How do you grip a pair of helices on which acids and bases sit side by side, with only a few greasy side chains among them? Every charge a binder buries there gives up water and needs something in return. That is the problem posed by this site on a nickel-binding protein from Paraburkholderia.

Here is the target: MSYVVVERSFPTPQSDADLSVVEDRLAACSDLHGIVWKRSVVSIDRMHMICEYEAPDAETVRKVQREGSSVFDHIWSGDVIES

And here is our starting antibody Fv: VH: EVQLVESGGGLIQPGGSLRLSCVVSGFDISKYQISWIRQAPGKGLEWVSVIIGKNSTEYADSVKGRFTISRDSSQNTLYLQMNSLRAEDTAVYYCARLSIDNYAWGQGTLVTVSS VL: DIQMTQSPSPLSASVGDRVTITCQASQDIDDDLNWYQQKPGKAPKLLIHDASTLQAGVPSRFSGSGSGTDFTFTISSLQPEDIATYYCQQFYRLPWTFGGGTKVEIK

The predicted pose of the binder on its target:
Amino acid sequence: MSYVVVERSFPTPQSDADLSVVEDRLAACSDLHGIVWKRSVVSIDRMHMICEYEAPDAETVRKVQREGSSVFDHIWSGDVIES
Amino acid sequence: EVQLVESGGGLIQPGGSLRLSCVVSGFDISKYQISWIRQAPGKGLEWVSVIIGKNSTEYADSVKGRFTISRDSSQNTLYLQMNSLRAEDTAVYYCARLSIDNYAWGQGTLVTVSS
Amino acid sequence: DIQMTQSPSPLSASVGDRVTITCQASQDIDDDLNWYQQKPGKAPKLLIHDASTLQAGVPSRFSGSGSGTDFTFTISSLQPEDIATYYCQQFYRLPWTFGGGTKVEIK
């Protein structure tokens, strides 16, 4: 299992409803592939977002984004450093 | 065993309506994205519509506003409501699970739109 | 929309020949490309996903390569049962689009 980060940019500010569509599209396929959503951080202007997952690897996360027709800029694996 | 079985095709006049069904066994339809894909006689494959997640739907421009995809999870069945049918909608319609590593297609149902 | 241009179409070859089919995407699609085989009167059958990964149960004479915009599908030694139409399909972004198909025939 890896910790995987997905970076997203949007051309317009995203409402809570817009973000809920993103989550809905990803939820079932993520579950099938052992991807667990941990948290998301959306920018104040609501045009940028970071989503964090536990997953088999970054490639599995990338494929799930494509299946859910989700926009992303970058996907990478990392280690968590907490305060 | 995964199976997808389409039905509801037939001959219809232009402007008419048909409802296609895809009965699924071997997996839970609510857990996968399922598409309708069509193939006009002697032609290539064209994606038509998909239902993604609980409530999200997408349509090809050629059918948007005329076709509606839906599902009944209690009956494990996918539907395609086709209204205002045109001659160019004549095709074999497949339902397909186009998931990562989990591809499955039905055998198709023929829709013929002719005067 | 992402357009997929497939060549050649059609293609005639002899049993035992190496057959090569190409598919070009109108934009970079990473490796999000599938190859299907379709025999007359049948639904398409997935052979290769993610450009180069062979589906389980598919004979090893089938292979795929490429990334970005240029993709290649190869049958290393054509067999009589490989008579079919072959399609590429991008899985990068909706609407998912298919190549026009390559009908492979035996001379």

Nothing here is measured in a lab: both the structures and the effects of the mutations are computed predictions. Antibody residues carry a VH or VL label and are numbered sequentially along each chain; unlabelled residues are the target's. We compare each mutant with the current lead, initially the starting Fv.

We begin with VH Tyr32 to His, in CDR-H1, and VL Tyr92 to Leu, in CDR-L3. This mutant is predicted to bind much more weakly. In the lead, the VH tyrosine rests against Leu32, while the VL tyrosine lies along Arg66 and hydrogen-bonds to it. Histidine is smaller and more polar, and leucine lacks both ring and hydroxyl. The mutant cannot be placed reliably, so either loss could be responsible.

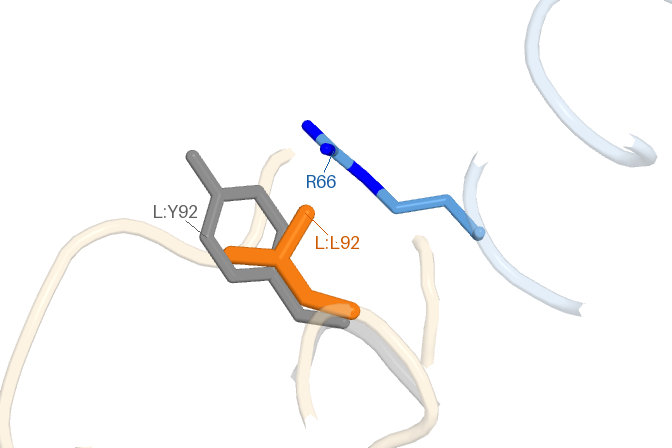
VL Tyr92 to Leu beside Arg66, overlaid on the lead's pose, with old side chains gray, new ones orange and target residues blue. The close-ups each come from a single predicted structure, whose polar contacts are dashed; the text counts only contacts that most of the models share.

Next come VH Ser30 to Val and VH Glu58 to Gln, which together are expected to hurt. The serine only grazes Ala28, but the glutamate, in CDR-H2, forms a salt bridge with Arg25. Glutamine keeps the shape and drops the charge, a plausible cause, though the mutant's pose is too uncertain to tell.

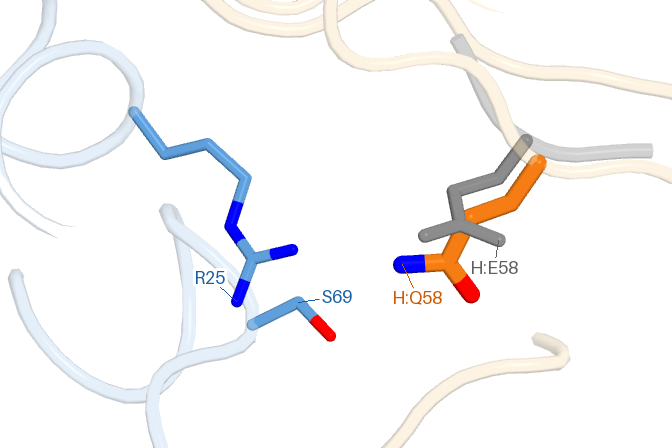
VH Glu58 to Gln, with Arg25 and Ser69.

With VH Gly53 to Gln and VH Ser56 to Asn, both in CDR-H2, predicted binding is far weaker. The glycine sits just off Asp24 and Arg25, and the serine hydrogen-bonds to Arg25. Larger side chains may crowd the loop against the helix, but we have no dependable pose to check.

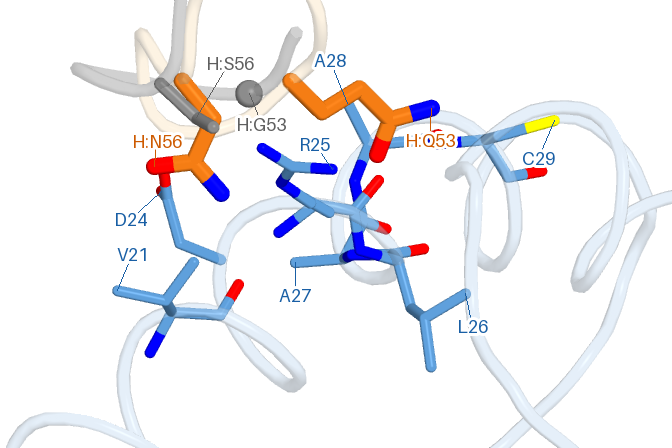
VH Gly53 to Gln and VH Ser56 to Asn, overlaid on the lead's pose near Asp24 and Arg25.

Now take VH Lys31 to Asn with VH Ser56 to Glu. They are expected to hurt badly. The lysine lightly brushes the stretch from Ala28 to Leu32. A glutamate replacing the serine could pair with Arg25, but it also brings bulk and negative charge near Asp24. Again the pose is unresolved, though both mutants that enlarge this serine suggest limited room.

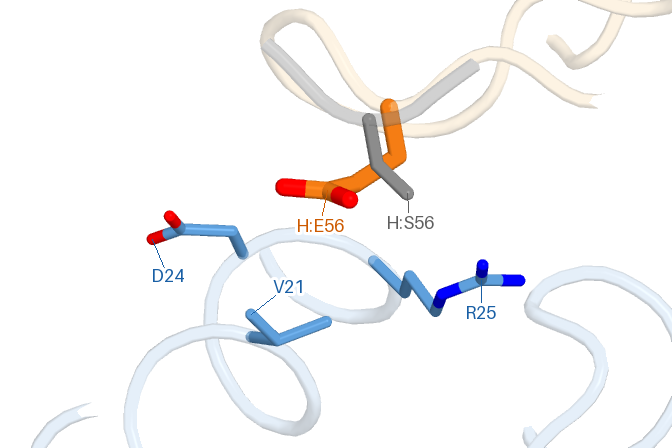
VH Ser56 to Glu, with Val21, Asp24 and Arg25.

Moving to CDR-H3, we have VH Leu98 to Arg and VH Ser99 to Asp. The mutant is predicted to bind more tightly and becomes the current lead. The leucine had no lasting contact, whereas the arginine just reaches Glu67. The serine's hydrogen bond to Glu67 gives way to an aspartate that lies against His33 and hydrogen-bonds to it. Meanwhile, VH Gln33 and VH Ile100 make new contacts with Glu67. The loop seems better matched, with a base toward the acid and an acceptor toward the histidine.

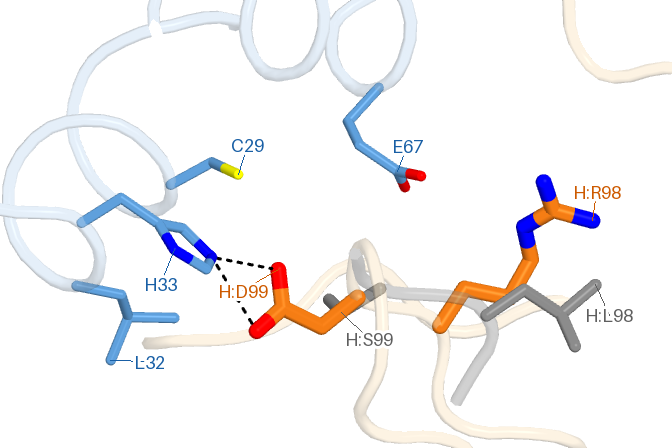
VH Leu98 to Arg and VH Ser99 to Asp, with Cys29, Leu32, His33 and Glu67.

What about VH Ile52 to Trp with VH Glu58 to Asp? These are expected to help, and we carry both forward. The isoleucine covered Arg25 and Gly68; the broad indole extends that coverage to Asp24. The shorter acid stops packing against Arg25 but keeps the salt bridge. Nearby, VH Ser56 lets go of Arg25, VH Gly53 hydrogen-bonds to Asp24 through backbone, and VH Lys54 reaches Glu23 and Ala27. The gain may therefore come from the whole loop resettling.

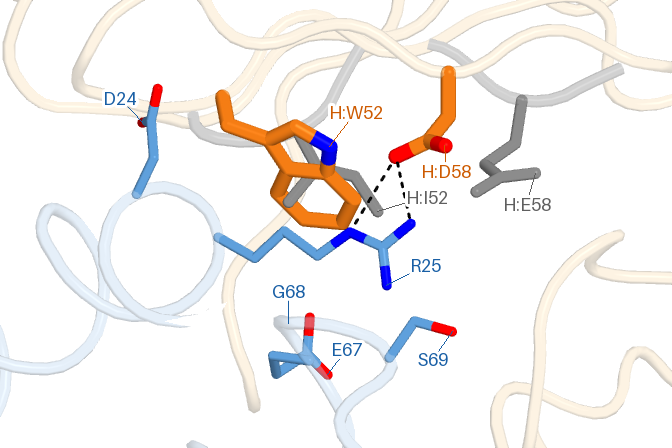
VH Ile52 to Trp and VH Glu58 to Asp, with Asp24, Arg25, Glu67 and Gly68.

For VH Gln33 to Asn with VL Phe91 to His, the prediction is tighter binding, so this mutant takes over as the current lead. The glutamine's hydrogen bond to the Glu67 backbone disappears, and asparagine only skims Arg25, Ala28 and Cys29. Histidine makes lighter contact with Arg66 than phenylalanine did. VH Ile100 gains packing on Val64, but CDR-H2 loses some hold on Asp24. These contacts do not readily explain the improvement.

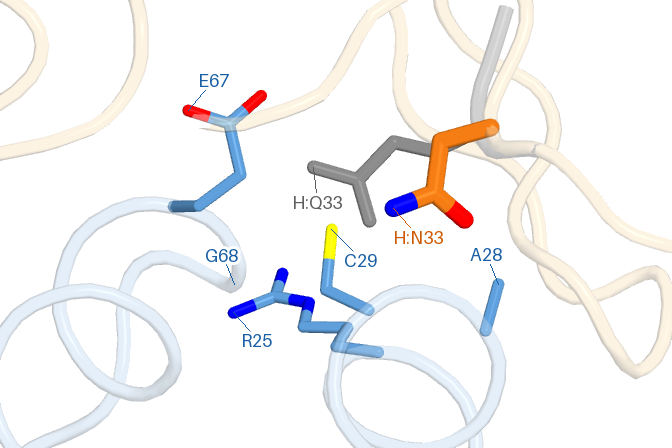
VH Gln33 to Asn, with Arg25, Ala28, Cys29 and Glu67.

Changing VH Lys54 to Arg and VL Arg93 to Tyr leaves predicted binding about the same, and we keep the lead. The new arginine lies against Asp24 and Ala27 as lysine did, with the same charge. The tyrosine, like its predecessor, hardly reaches Ser69.

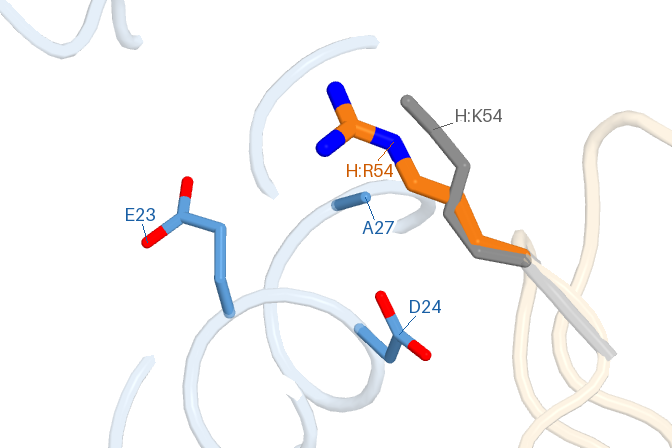
VH Lys54 to Arg, with Glu23, Asp24 and Ala27.

Then we have VH Ile100 to Thr and VL Leu94 to Thr, a mutant predicted to bind far more weakly. The isoleucine nestles among His33, Lys63 and Val64. Threonine keeps much of that contact and hydrogen-bonds to His33, but offers less hydrocarbon, and VH Asp99 no longer packs against that histidine. In VL, the leucine's packing and backbone hydrogen bond at Ser69 fade to a light touch. Both positions probably prefer a nonpolar side chain.

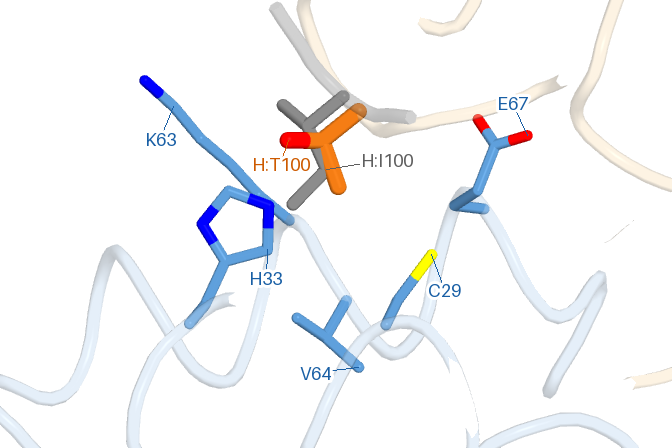
VH Ile100 to Thr among Cys29, His33, Lys63, Val64 and Glu67.

Consider VH Ile34 to Met, in CDR-H1, and VH Asn102 to Ser, in CDR-H3. The pair is expected to help and joins the current lead. Neither position makes persistent contact with the target, before or after. They may influence how the loops sit, but the interface gives no direct explanation.

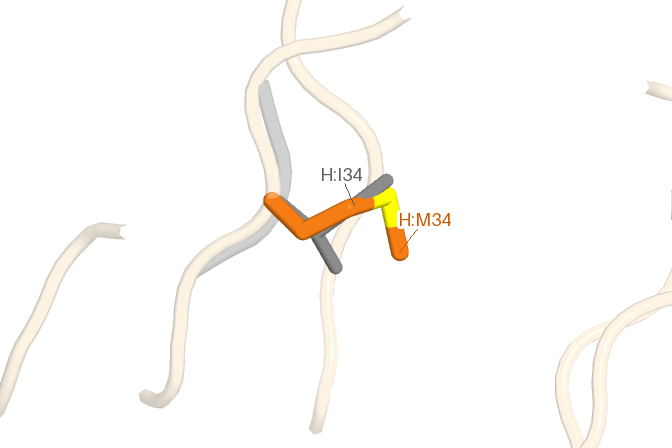
VH Ile34 to Met, with no target residue close enough to draw.

VH Asn33 to Arg, combined with VL Asp30 to Trp, is expected to hurt severely. Where asparagine hardly touched, arginine reaches Cys29 and forms a salt bridge and hydrogen bond with Glu67, which VL His91 also engages. But in CDR-L1, the aspartate's salt bridges to Arg62 and Arg66 are replaced by a ring leaning on Arg62. Losing that acid, or burying a bulky arginine, may outweigh the new contacts.

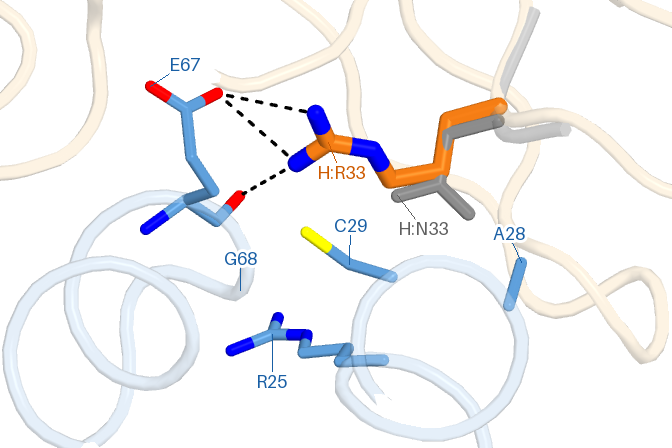
VH Asn33 to Arg, with Arg25, Cys29 and Glu67.

With VH Trp52 to Asn and VH Tyr103 to Lys, we get much weaker predicted binding. In the lead, the tryptophan spans Asp24, Arg25, Glu67 and Gly68, and the tyrosine hydrogen-bonds to Glu67. Asparagine cannot cover that area, and flexible lysine may replace the ring poorly despite its complementary charge. No trustworthy pose emerges, so this remains inference.

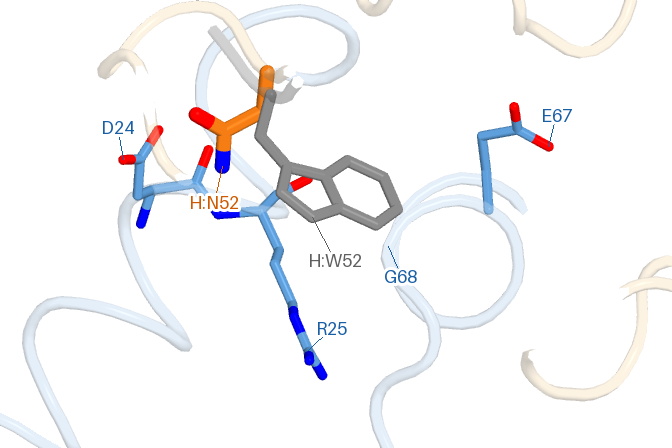
VH Trp52 to Asn, overlaid on the lead's pose, with Asp24, Arg25, Glu67 and Gly68.

In CDR-L1, VL Asp31 to Leu and VL Asp32 to Glu are expected to make little difference, so the lead stands. VL Asp31 pairs with Arg62 and Lys63 but sits near the like charge of Glu59; leucine gives up attraction and repulsion together. The glutamate keeps the bridges to Arg62 and Arg66 while losing Lys63, which VH Asp101 picks up. VL Tyr92 loses its hydrogen bond, and other acids shift, suggesting an adaptable network.

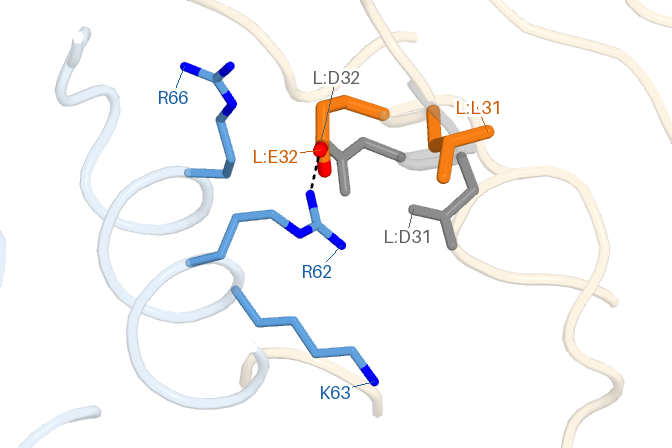
VL Asp31 to Leu and VL Asp32 to Glu, with Arg62, Lys63 and Arg66.

The mutant with VH Ile100 to Ala and VL Arg93 to Thr is predicted to bind more weakly. Alanine still meets Lys63 and Glu67 but no longer reaches Cys29, His33 or Val64. The threonine adds a hydrogen bond to Ser69, which the arginine only brushed. As with VH Thr100 earlier, lost hydrophobic filling is a likely cost.

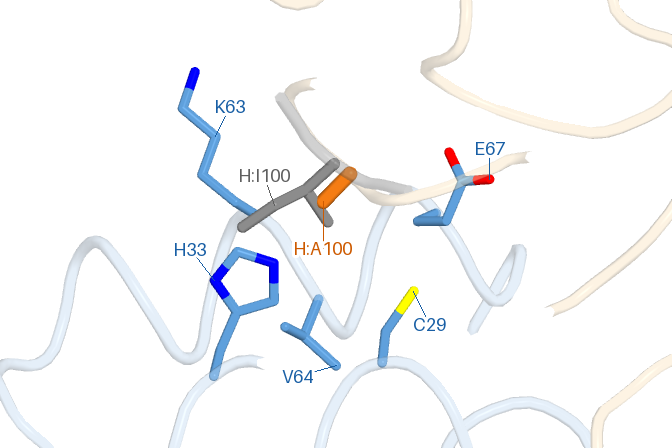
VH Ile100 to Ala among Cys29, His33, Lys63, Val64 and Glu67.

For VL Asp31 to Gly with VL Leu94 to Val, predicted binding is essentially unchanged, and neither is kept. Glycine sheds the aspartate's salt bridges and its repulsion from Glu59, and neighbouring acids lose some pairings too. Valine preserves the packing and backbone hydrogen bond at Ser69 that the similarly shaped but polar threonine lost, and VH Trp52 now reaches that serine as well.

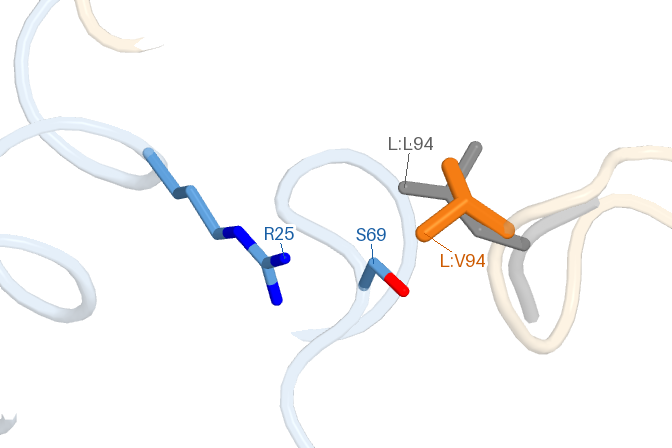
VL Leu94 to Val, with Arg25 and Ser69.

So our best design carries VH Asn33, Met34, Trp52, Asp58, Arg98, Asp99 and Ser102, along with VL His91. It has a confidently modelled interface and is predicted to bind much more tightly than the starting Fv.

Here is its sequence: VH: EVQLVESGGGLIQPGGSLRLSCVVSGFDISKYNMSWIRQAPGKGLEWVSVIWGKNSTDYADSVKGRFTISRDSSQNTLYLQMNSLRAEDTAVYYCARRDIDSYAWGQGTLVTVSS VL: DIQMTQSPSPLSASVGDRVTITCQASQDIDDDLNWYQQKPGKAPKLLIHDASTLQAGVPSRFSGSGSGTDFTFTISSLQPEDIATYYCQQHYRLPWTFGGGTKVEIK

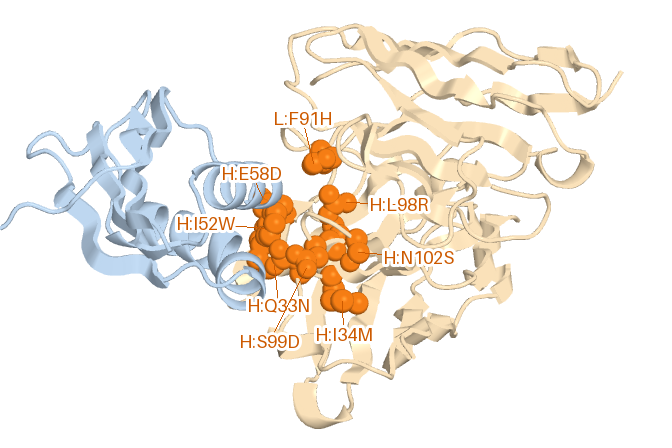
The whole final complex, with the target pale blue, the binder pale orange and side chains that differ from the start as orange spheres.

What does this target want? Remembering that the mutations all came in pairs, the predictions favor hydrophobic bulk ringed by matched polar groups. That means isoleucine at VH 100, against Cys29, His33 and Val64, and a broad aromatic at VH 52, across Arg25 and Gly68. A nonpolar leucine or valine suits VL 94, and tyrosines at VH 32 and VL 92 cover Leu32 and Arg66.

Around these, the predictions favor acids at VH 58 for Arg25, at VH 99 for His33, and at VL 30, 32 and 50 for the basic patch of Arg62, Lys63 and Arg66. Glu67 is met by VH Arg98 and VH Tyr103. VL 31, close to Glu59, appears able to do without its charge.

They argue against shrinking the hydrophobic anchors, removing the acids at VH 58 or VL 30, enlarging VH Gly53 or Ser56, and placing a long side chain at VH 33. On this surface, an extra hydrogen bond or salt bridge does not guarantee tighter predicted binding.